Side-chain changes in a helical minibinder against a HypC-family chaperone

The site on this HypC/HybG/HupF family hydrogenase formation chaperone from Pseudomonadota posed a mixed chemical problem. Its helices set nonpolar side chains beside acidic ones, while an adjoining proline-containing loop presented both charges and backbone polar groups. All structures and binding effects described here were predicted by computation, not measured.

Target sequence: MCLGIPMQVLEVHETTALCEGRNGRQLINTMLVGKVQAGQWLLTFLDAGREIIDAEQAALVNDALDGLQAVADGGEMDMDRFFGDLVNREPQLPEFLRKENA

Starting binder: HHMLRRVRALIAHVERYIEESFQLALRTIRRQHARGEISDAQFRRNIRRAEEFHRGNQRDFAPQLDILRAMAAILYANQ

A model of the two together, with the target as the first chain:
Amino acid sequence: MCLGIPMQVLEVHETTALCEGRNGRQLINTMLVGKVQAGQWLLTFLDAGREIIDAEQAALVNDALDGLQAVADGGEMDMDRFFGDLVNREPQLPEFLRKENA
Amino acid sequence: HHMLRRVRALIAHVERYIEESFQLALRTIRRQHARGEISDAQFRRNIRRAEEFHRGNQRDFAPQLDILRAMAAILYANQ
Repeated sequence: MCLGIPMQVLEVHETTALCEGRNGRQLINTMLVGKVQAGQWLLTFLDAGREIIDAEQAALVNDALDGLQAVADGGEMDMDRFFGDLVNREPQLPEFLRKENA
Repeated sequence: HHMLRRVRALIAHVERYIEESFQLALRTIRRQHARGEISDAQFRRNIRRAEEFHRGNQRDFAPQLDILRAMAAILYANQ
């Protein structure tokens, strides 16, 4: 089961909506989600809308898809590019517990 | 499998960093207090500051953990 691709509604039709997402524009069947409005985000699987989501959720899923694409394209090096210094971080004392440098 | 394991390992690494940084702060404060280097009032204040430090780390890394968890969910669903 695939999580889906976020797509934003551009034009509302009777049982479909013209939507746009990371892979371009597509007519999406909206029968499962009911009435939609231009500007709303849908989580889509193939040519069907499965869920109406907010813009924050759409951004999160798109960021995850970007991360997966980067890792697929470049391997371990691109994990570092997307997640910064997380890979190499070691536990650290907060500043108020560190000794003052002379 | 390979990619899912890598993403899960990074999630675990970030979670461990947050928790171990907090425990290191707590151990340091308790050691200072046991040695008489800080008063009871300073001890209580520094425990509160360590707790705020911990909440700050949790807040600062939450967006990246959310992304990593979404990646793991996508990878698991496609397995």

Each trial altered the two-helix binder and was compared with the reference, the best design up to that point.

In trial 1, the predicted effect of Y17N was an increase in binding. On the first helix, tyrosine had rested against target R89, E90 and P91. Asparagine kept those contacts and hydrogen-bonded to the backbone of R89 and E90, suggesting that a short amide suited this loop. The variant became the reference.

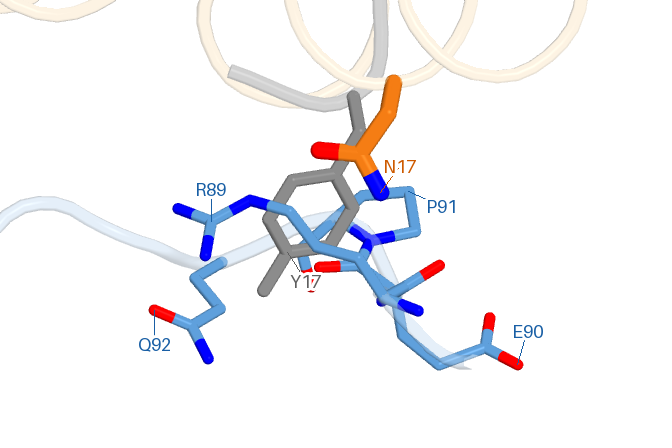
Y17N, with the old side chain gray, the new one orange, and target R89, E90, P91 and Q92 blue. In every panel, a dashed line is a polar contact in that particular model; the description keeps to bonds found in a majority of the models.

The takeaway from trial 2, R6L+I74M, was that predicted binding deteriorated. Binder R6 had grazed target M77 and M79, while I74, on the second helix, had met target L3 and L68. The variant could not be placed reliably, leaving the cause unknown.

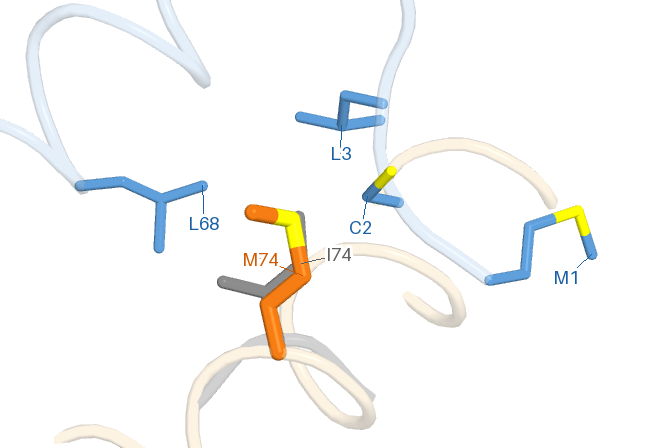
I74M with target M1, C2, L3 and L68.

After F53W+Q64R in trial 3, the modelled interface was plausibly more stable. Both changes lay on the second helix. The larger tryptophan ring extended a contact with target P94 to Q92 and L93. Arginine retained target L86, reached L60, hydrogen-bonded to the F82 backbone and formed a salt bridge with D85. Either could have helped, and both were carried forward.

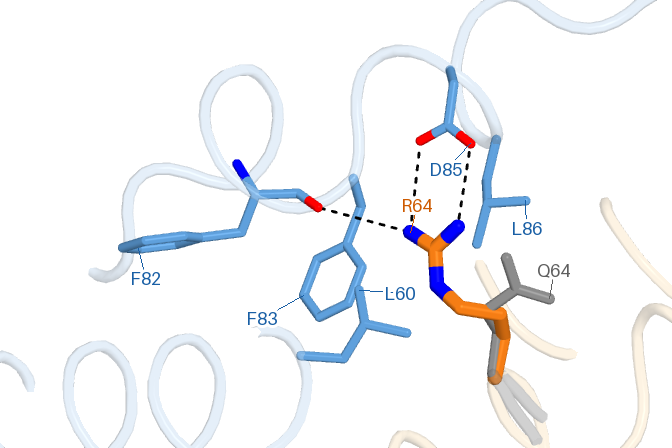
Q64R with target L60, F82, F83, D85 and L86.

For S21D+R49M+D60R in trial 4, the computed result was a large increase in binding. Binder D21 kept serine's hydrogen bond to the target Q92 backbone and added a salt bridge with R89. Binder M49 lay against target F96, as arginine had. Position 60, previously without a steady partner, now paired with target D54 and E56 and engaged Q57. Complementary charge probably contributed, although no change was isolated. All three entered the reference.

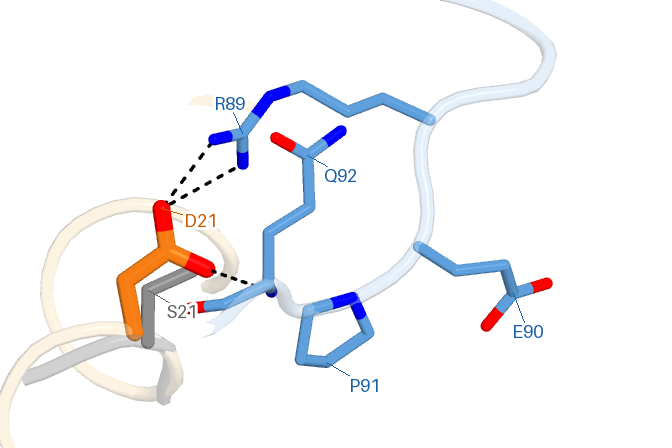
S21D with target R89 to Q92, the old binder superimposed on the new pose.

Trial 5 showed that with R6M, predicted binding held steady. Both side chains touched target M79, so the charge at this first-helix position seemed dispensable. The reference was retained.

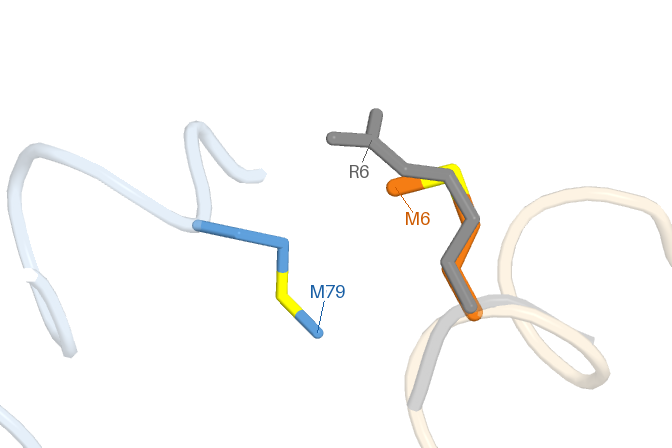
R6M beside target M79.

The modelled interface after L10M, in trial 6, was plausibly as stable as before. Methionine kept target M79, L86 and V87 against the first helix but lost F83. The change was not adopted.

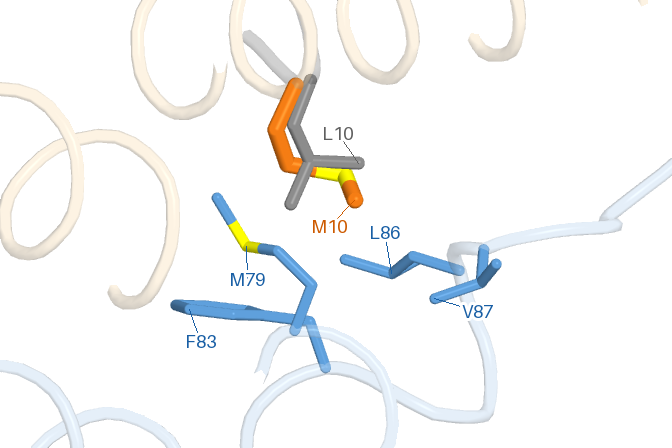
L10M with target M79, F83, L86 and V87.

In trial 7, R6V+A25M+N46M gave a large predicted decrease in binding. The original residues had contacted target M79, P94 and F96, respectively. No dependable arrangement emerged for the variant, so contacts could not explain the loss.

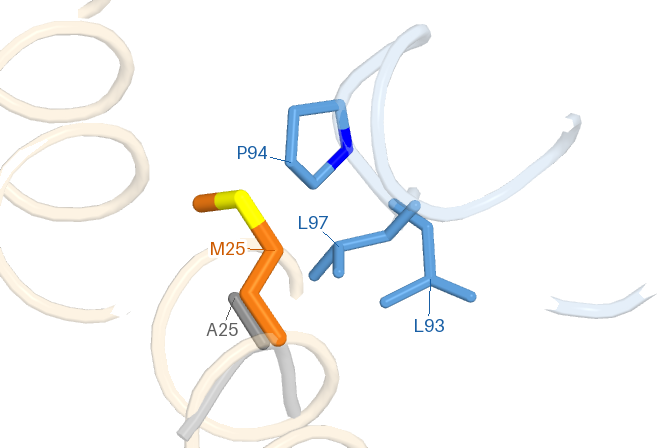
A25M with target L93, P94 and L97, the variant superimposed on the earlier pose.

The finding for N17R+R64M in trial 8 was that expected binding deteriorated sharply. Binder R17 hydrogen-bonded to the backbone of target R89 but brought two positive charges close together. Binder M64 retained only target L86, giving up L60, V61, A64 and the D85 salt bridge. Repulsion and the lost pairing were both credible causes.

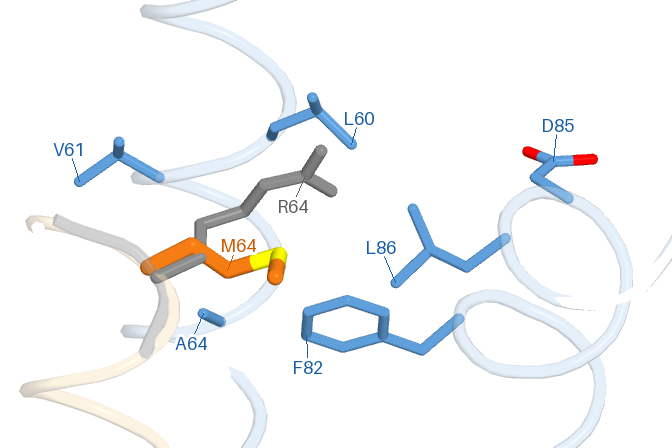
R64M with target L60, V61, A64, D85 and L86.

Following V7K+M49Y+R59K in trial 9, the computed interface was plausibly less stable. Positions 7 and 49 still met target M79 and F96, and K59 settled against target E51. Lysine may have been a poor neighbour for nonpolar M79, and binder L10 lost target L86, but neither effect was separable.

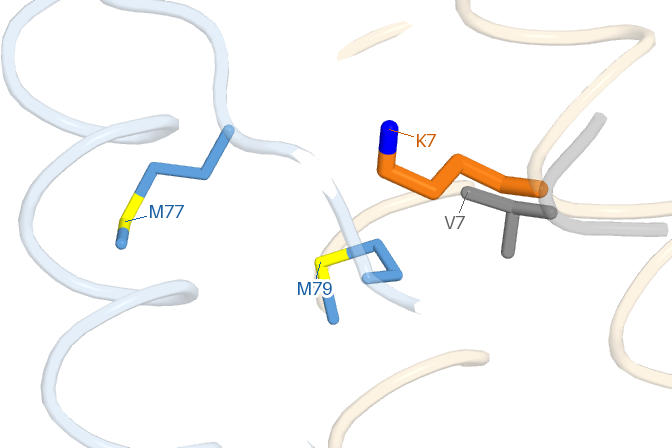
V7K with target M77 and M79.

The predicted effect of H13M in trial 10 was a large decrease in binding. From the first helix, histidine had hydrogen-bonded to the backbone of target L86 and R89, whereas methionine merely touched V87. The links from binder N17 to target R89 and binder R60 to target D54 also disappeared. This single change suggested that histidine's polar ring anchored the loop.

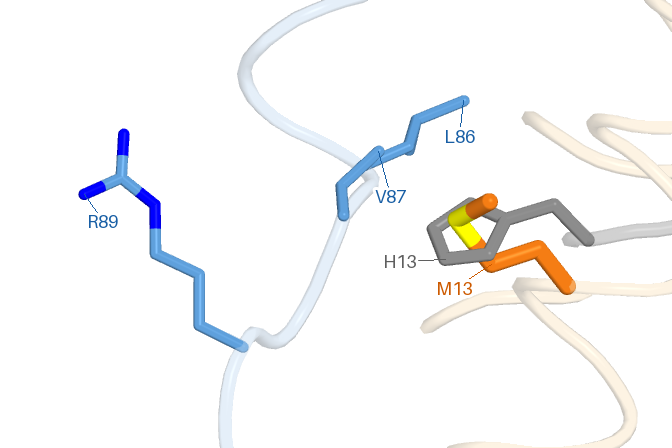
H13M with target L86, V87 and R89.

Trial 11 showed that with F61Y+M71E, modelled binding deteriorated greatly. Tyrosine kept target L86 and hydrogen-bonded to R89. Further along the second helix, glutamate lost target G67 and F83 while remaining among L68, V71 and M77. Stripping water from a carboxylate in such nonpolar surroundings was a likely cost, though it was not tested alone.

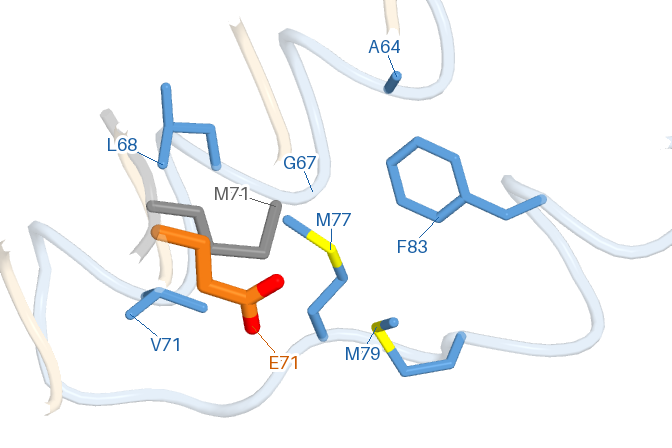
M71E with target G67, L68, V71, M77 and F83.

After N46Y+M49L in trial 12, the predicted interface was about as stable as before. Both second-helix positions still lay against target F96, which appeared to accept varied neighbours. The reference stood.

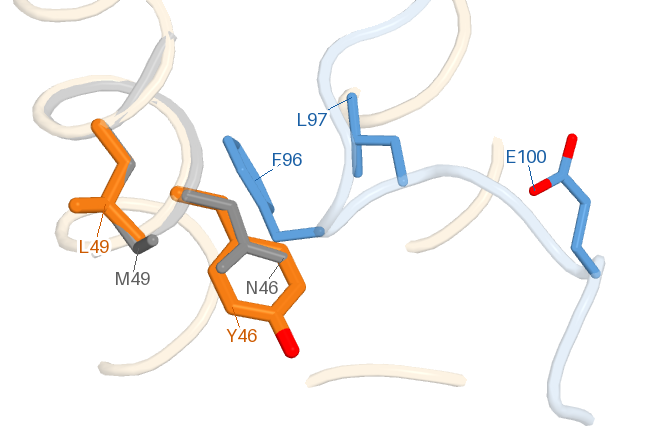
N46Y+M49L with target F96, L97 and E100.

For A41E+I74H in trial 13, the computed effect on binding was essentially none. Position 41 had no lasting target contact in either form, and H74 kept target V71 while adding A72. Neither change was kept.

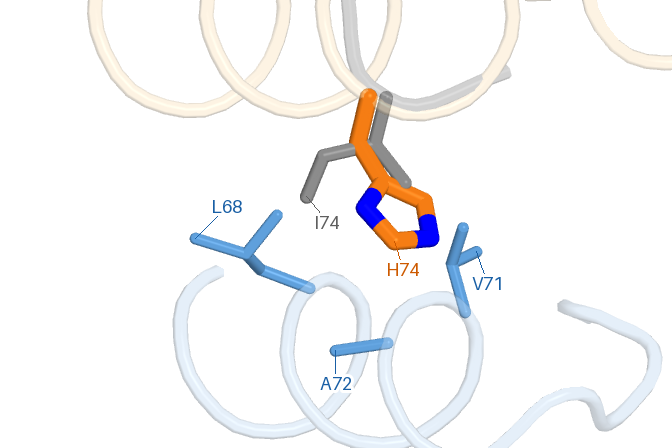
I74H with target L68, V71 and A72.

The takeaway from trial 14, I29T, was that predicted binding held steady. The smaller threonine, late in the first helix, only brushed target L97, implying that isoleucine's closer contact contributed little. The reference was unchanged.

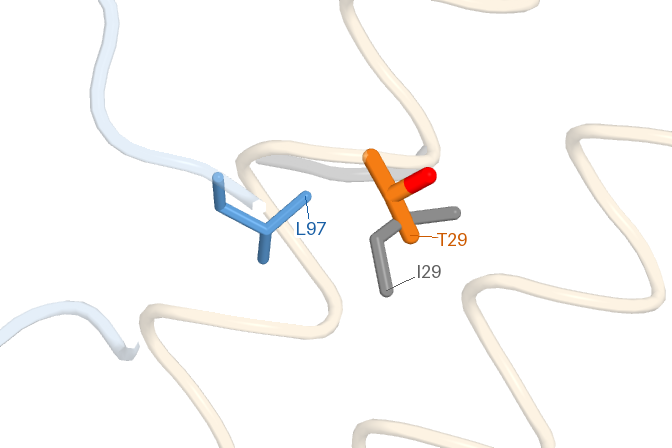
I29T beside target L97.

With F61D+R64K+I67T in trial 15, the modelled interface was plausibly far less stable. Aspartate lost phenylalanine's contacts with target L86 and R89. Lysine, despite its charge, held none of arginine's partners. Threonine met target D63 instead of the nonpolar L3, A64, L65 and L68. The binder shifted on the target, perhaps because these losses together unseated its second helix.

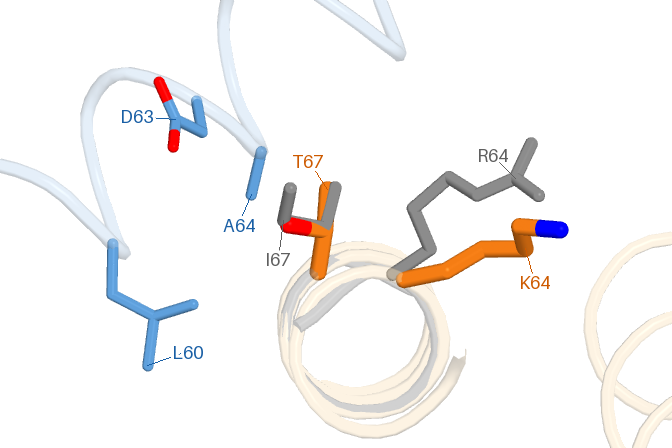
I67T+R64K with target L60, D63 and A64, the old binder superimposed on the new pose.

In trial 16, W53F+R60Y+D66R produced a large decrease in predicted binding. Phenylalanine kept target P94 but lost L93, and tyrosine gave up target D54, E56 and Q57. A new salt bridge between binder R66 and target E51 apparently could not compensate.

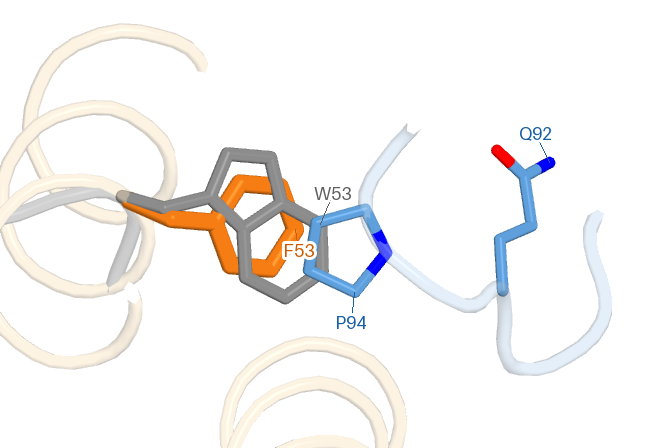
W53F with target Q92 and P94, the old binder superimposed on the new pose.

The finding for V14Y+L24G+F61D in trial 17 was that computed binding deteriorated. Tyrosine preserved the contact with target L86. Glycine, lacking a side chain, left target P91 and Q92 and scarcely reached L93, while D61 again had no steady partner. Lost packing on both helices offered a reasonable explanation.

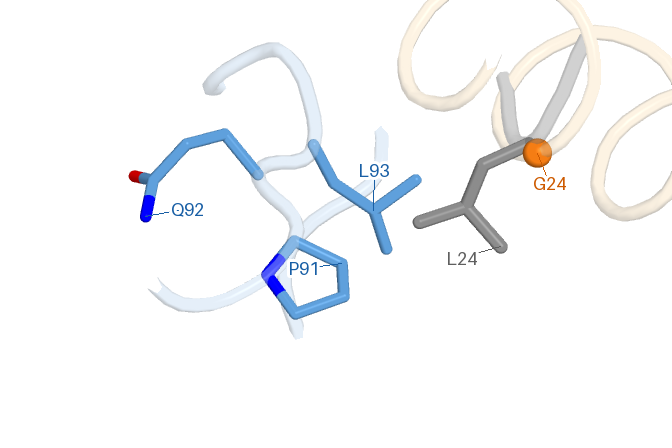
L24G with target P91, Q92 and L93.

The predicted interface after R64Y+M71W+I74T, in trial 18, was plausibly much less stable. Tyrosine kept target L60 and A64 but lost the D85 salt bridge, and threonine still met target V71. Tryptophan hydrogen-bonded to the target A64 backbone and exchanged V71, M77 and F83 for M79 and F82. Binder L10 lost target M79, L86 and V87, suggesting a wider rearrangement.

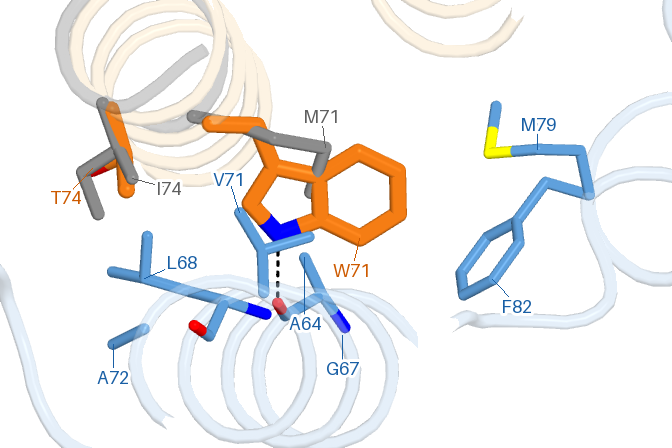
M71W+I74T with target A64, G67, L68, V71, M79 and F82.

For Q32H+R64L+M71W in trial 19, the modelled result was a large decrease in binding. Position 32 remained marginal, grazing target K99 instead of L97. Tryptophan retained methionine's partners and added target M79, whereas leucine barely reached arginine's nonpolar neighbours and could not pair with target D85. The loss of binder R64 was thus the likelier cause, although tryptophan's bulk could not be excluded.

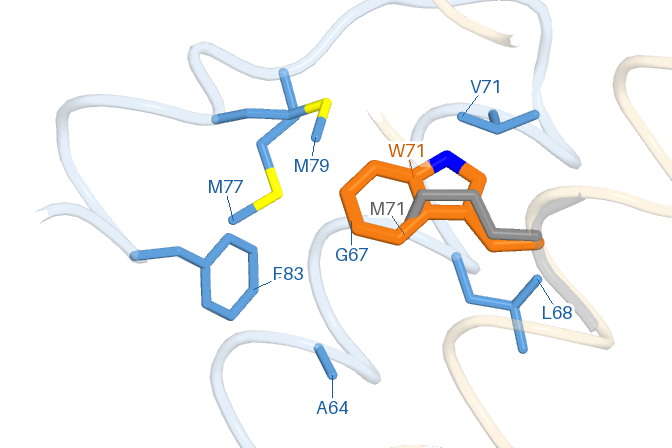
M71W with target G67, L68, V71, M77, M79 and F83.

The best design overall came from trial 4. It carried Y17N+S21D+R49M+F53W+D60R+Q64R and was predicted to bind far better than the starting binder, through a confidently modelled interface.

Final binder: HHMLRRVRALIAHVERNIEEDFQLALRTIRRQHARGEISDAQFRRNIRMAEEWHRGNQRRFAPRLDILRAMAAILYANQ

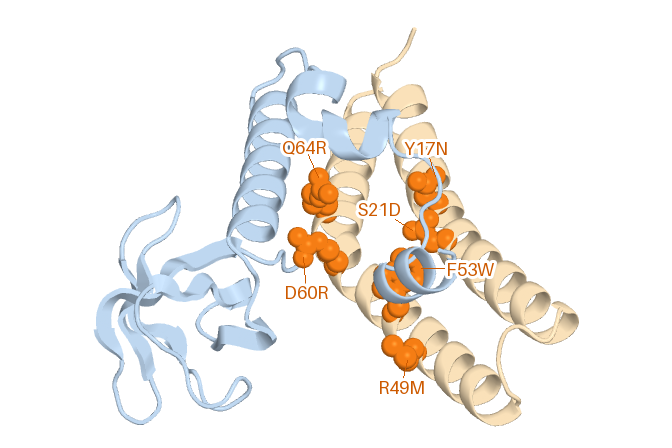
The whole final complex, with the target pale blue, the binder pale orange and side chains that differ from the start as orange spheres.

Taken together, the predictions favored polar side chains on the first helix facing the target loop: H13 for the backbone of target L86 and R89, a short amide at 17, and a carboxylate at 21 opposite target R89. On the second helix they favored arginine at 60, for target D54 and E56, and at 64, for target D85 and nearby nonpolar residues. Hydrophobic packing completed the interface, with binder L10 and F61 against target L86, binder L24 and W53 along target P91 to P94, and binder I67 and M71 around target L68. Of the polar preferences, only those at 13 and 17 rested on single changes.

The predictions tolerated methionine at binder positions 6 and 10 and some substitutions at 29, 41, 46, 49 and 74, without gain. They disfavored designs that removed the hydrogen bonds of binder H13, replaced binder R60 or R64, set a positive charge beside target R89, or put acidic or much smaller residues into the hydrophobic contacts.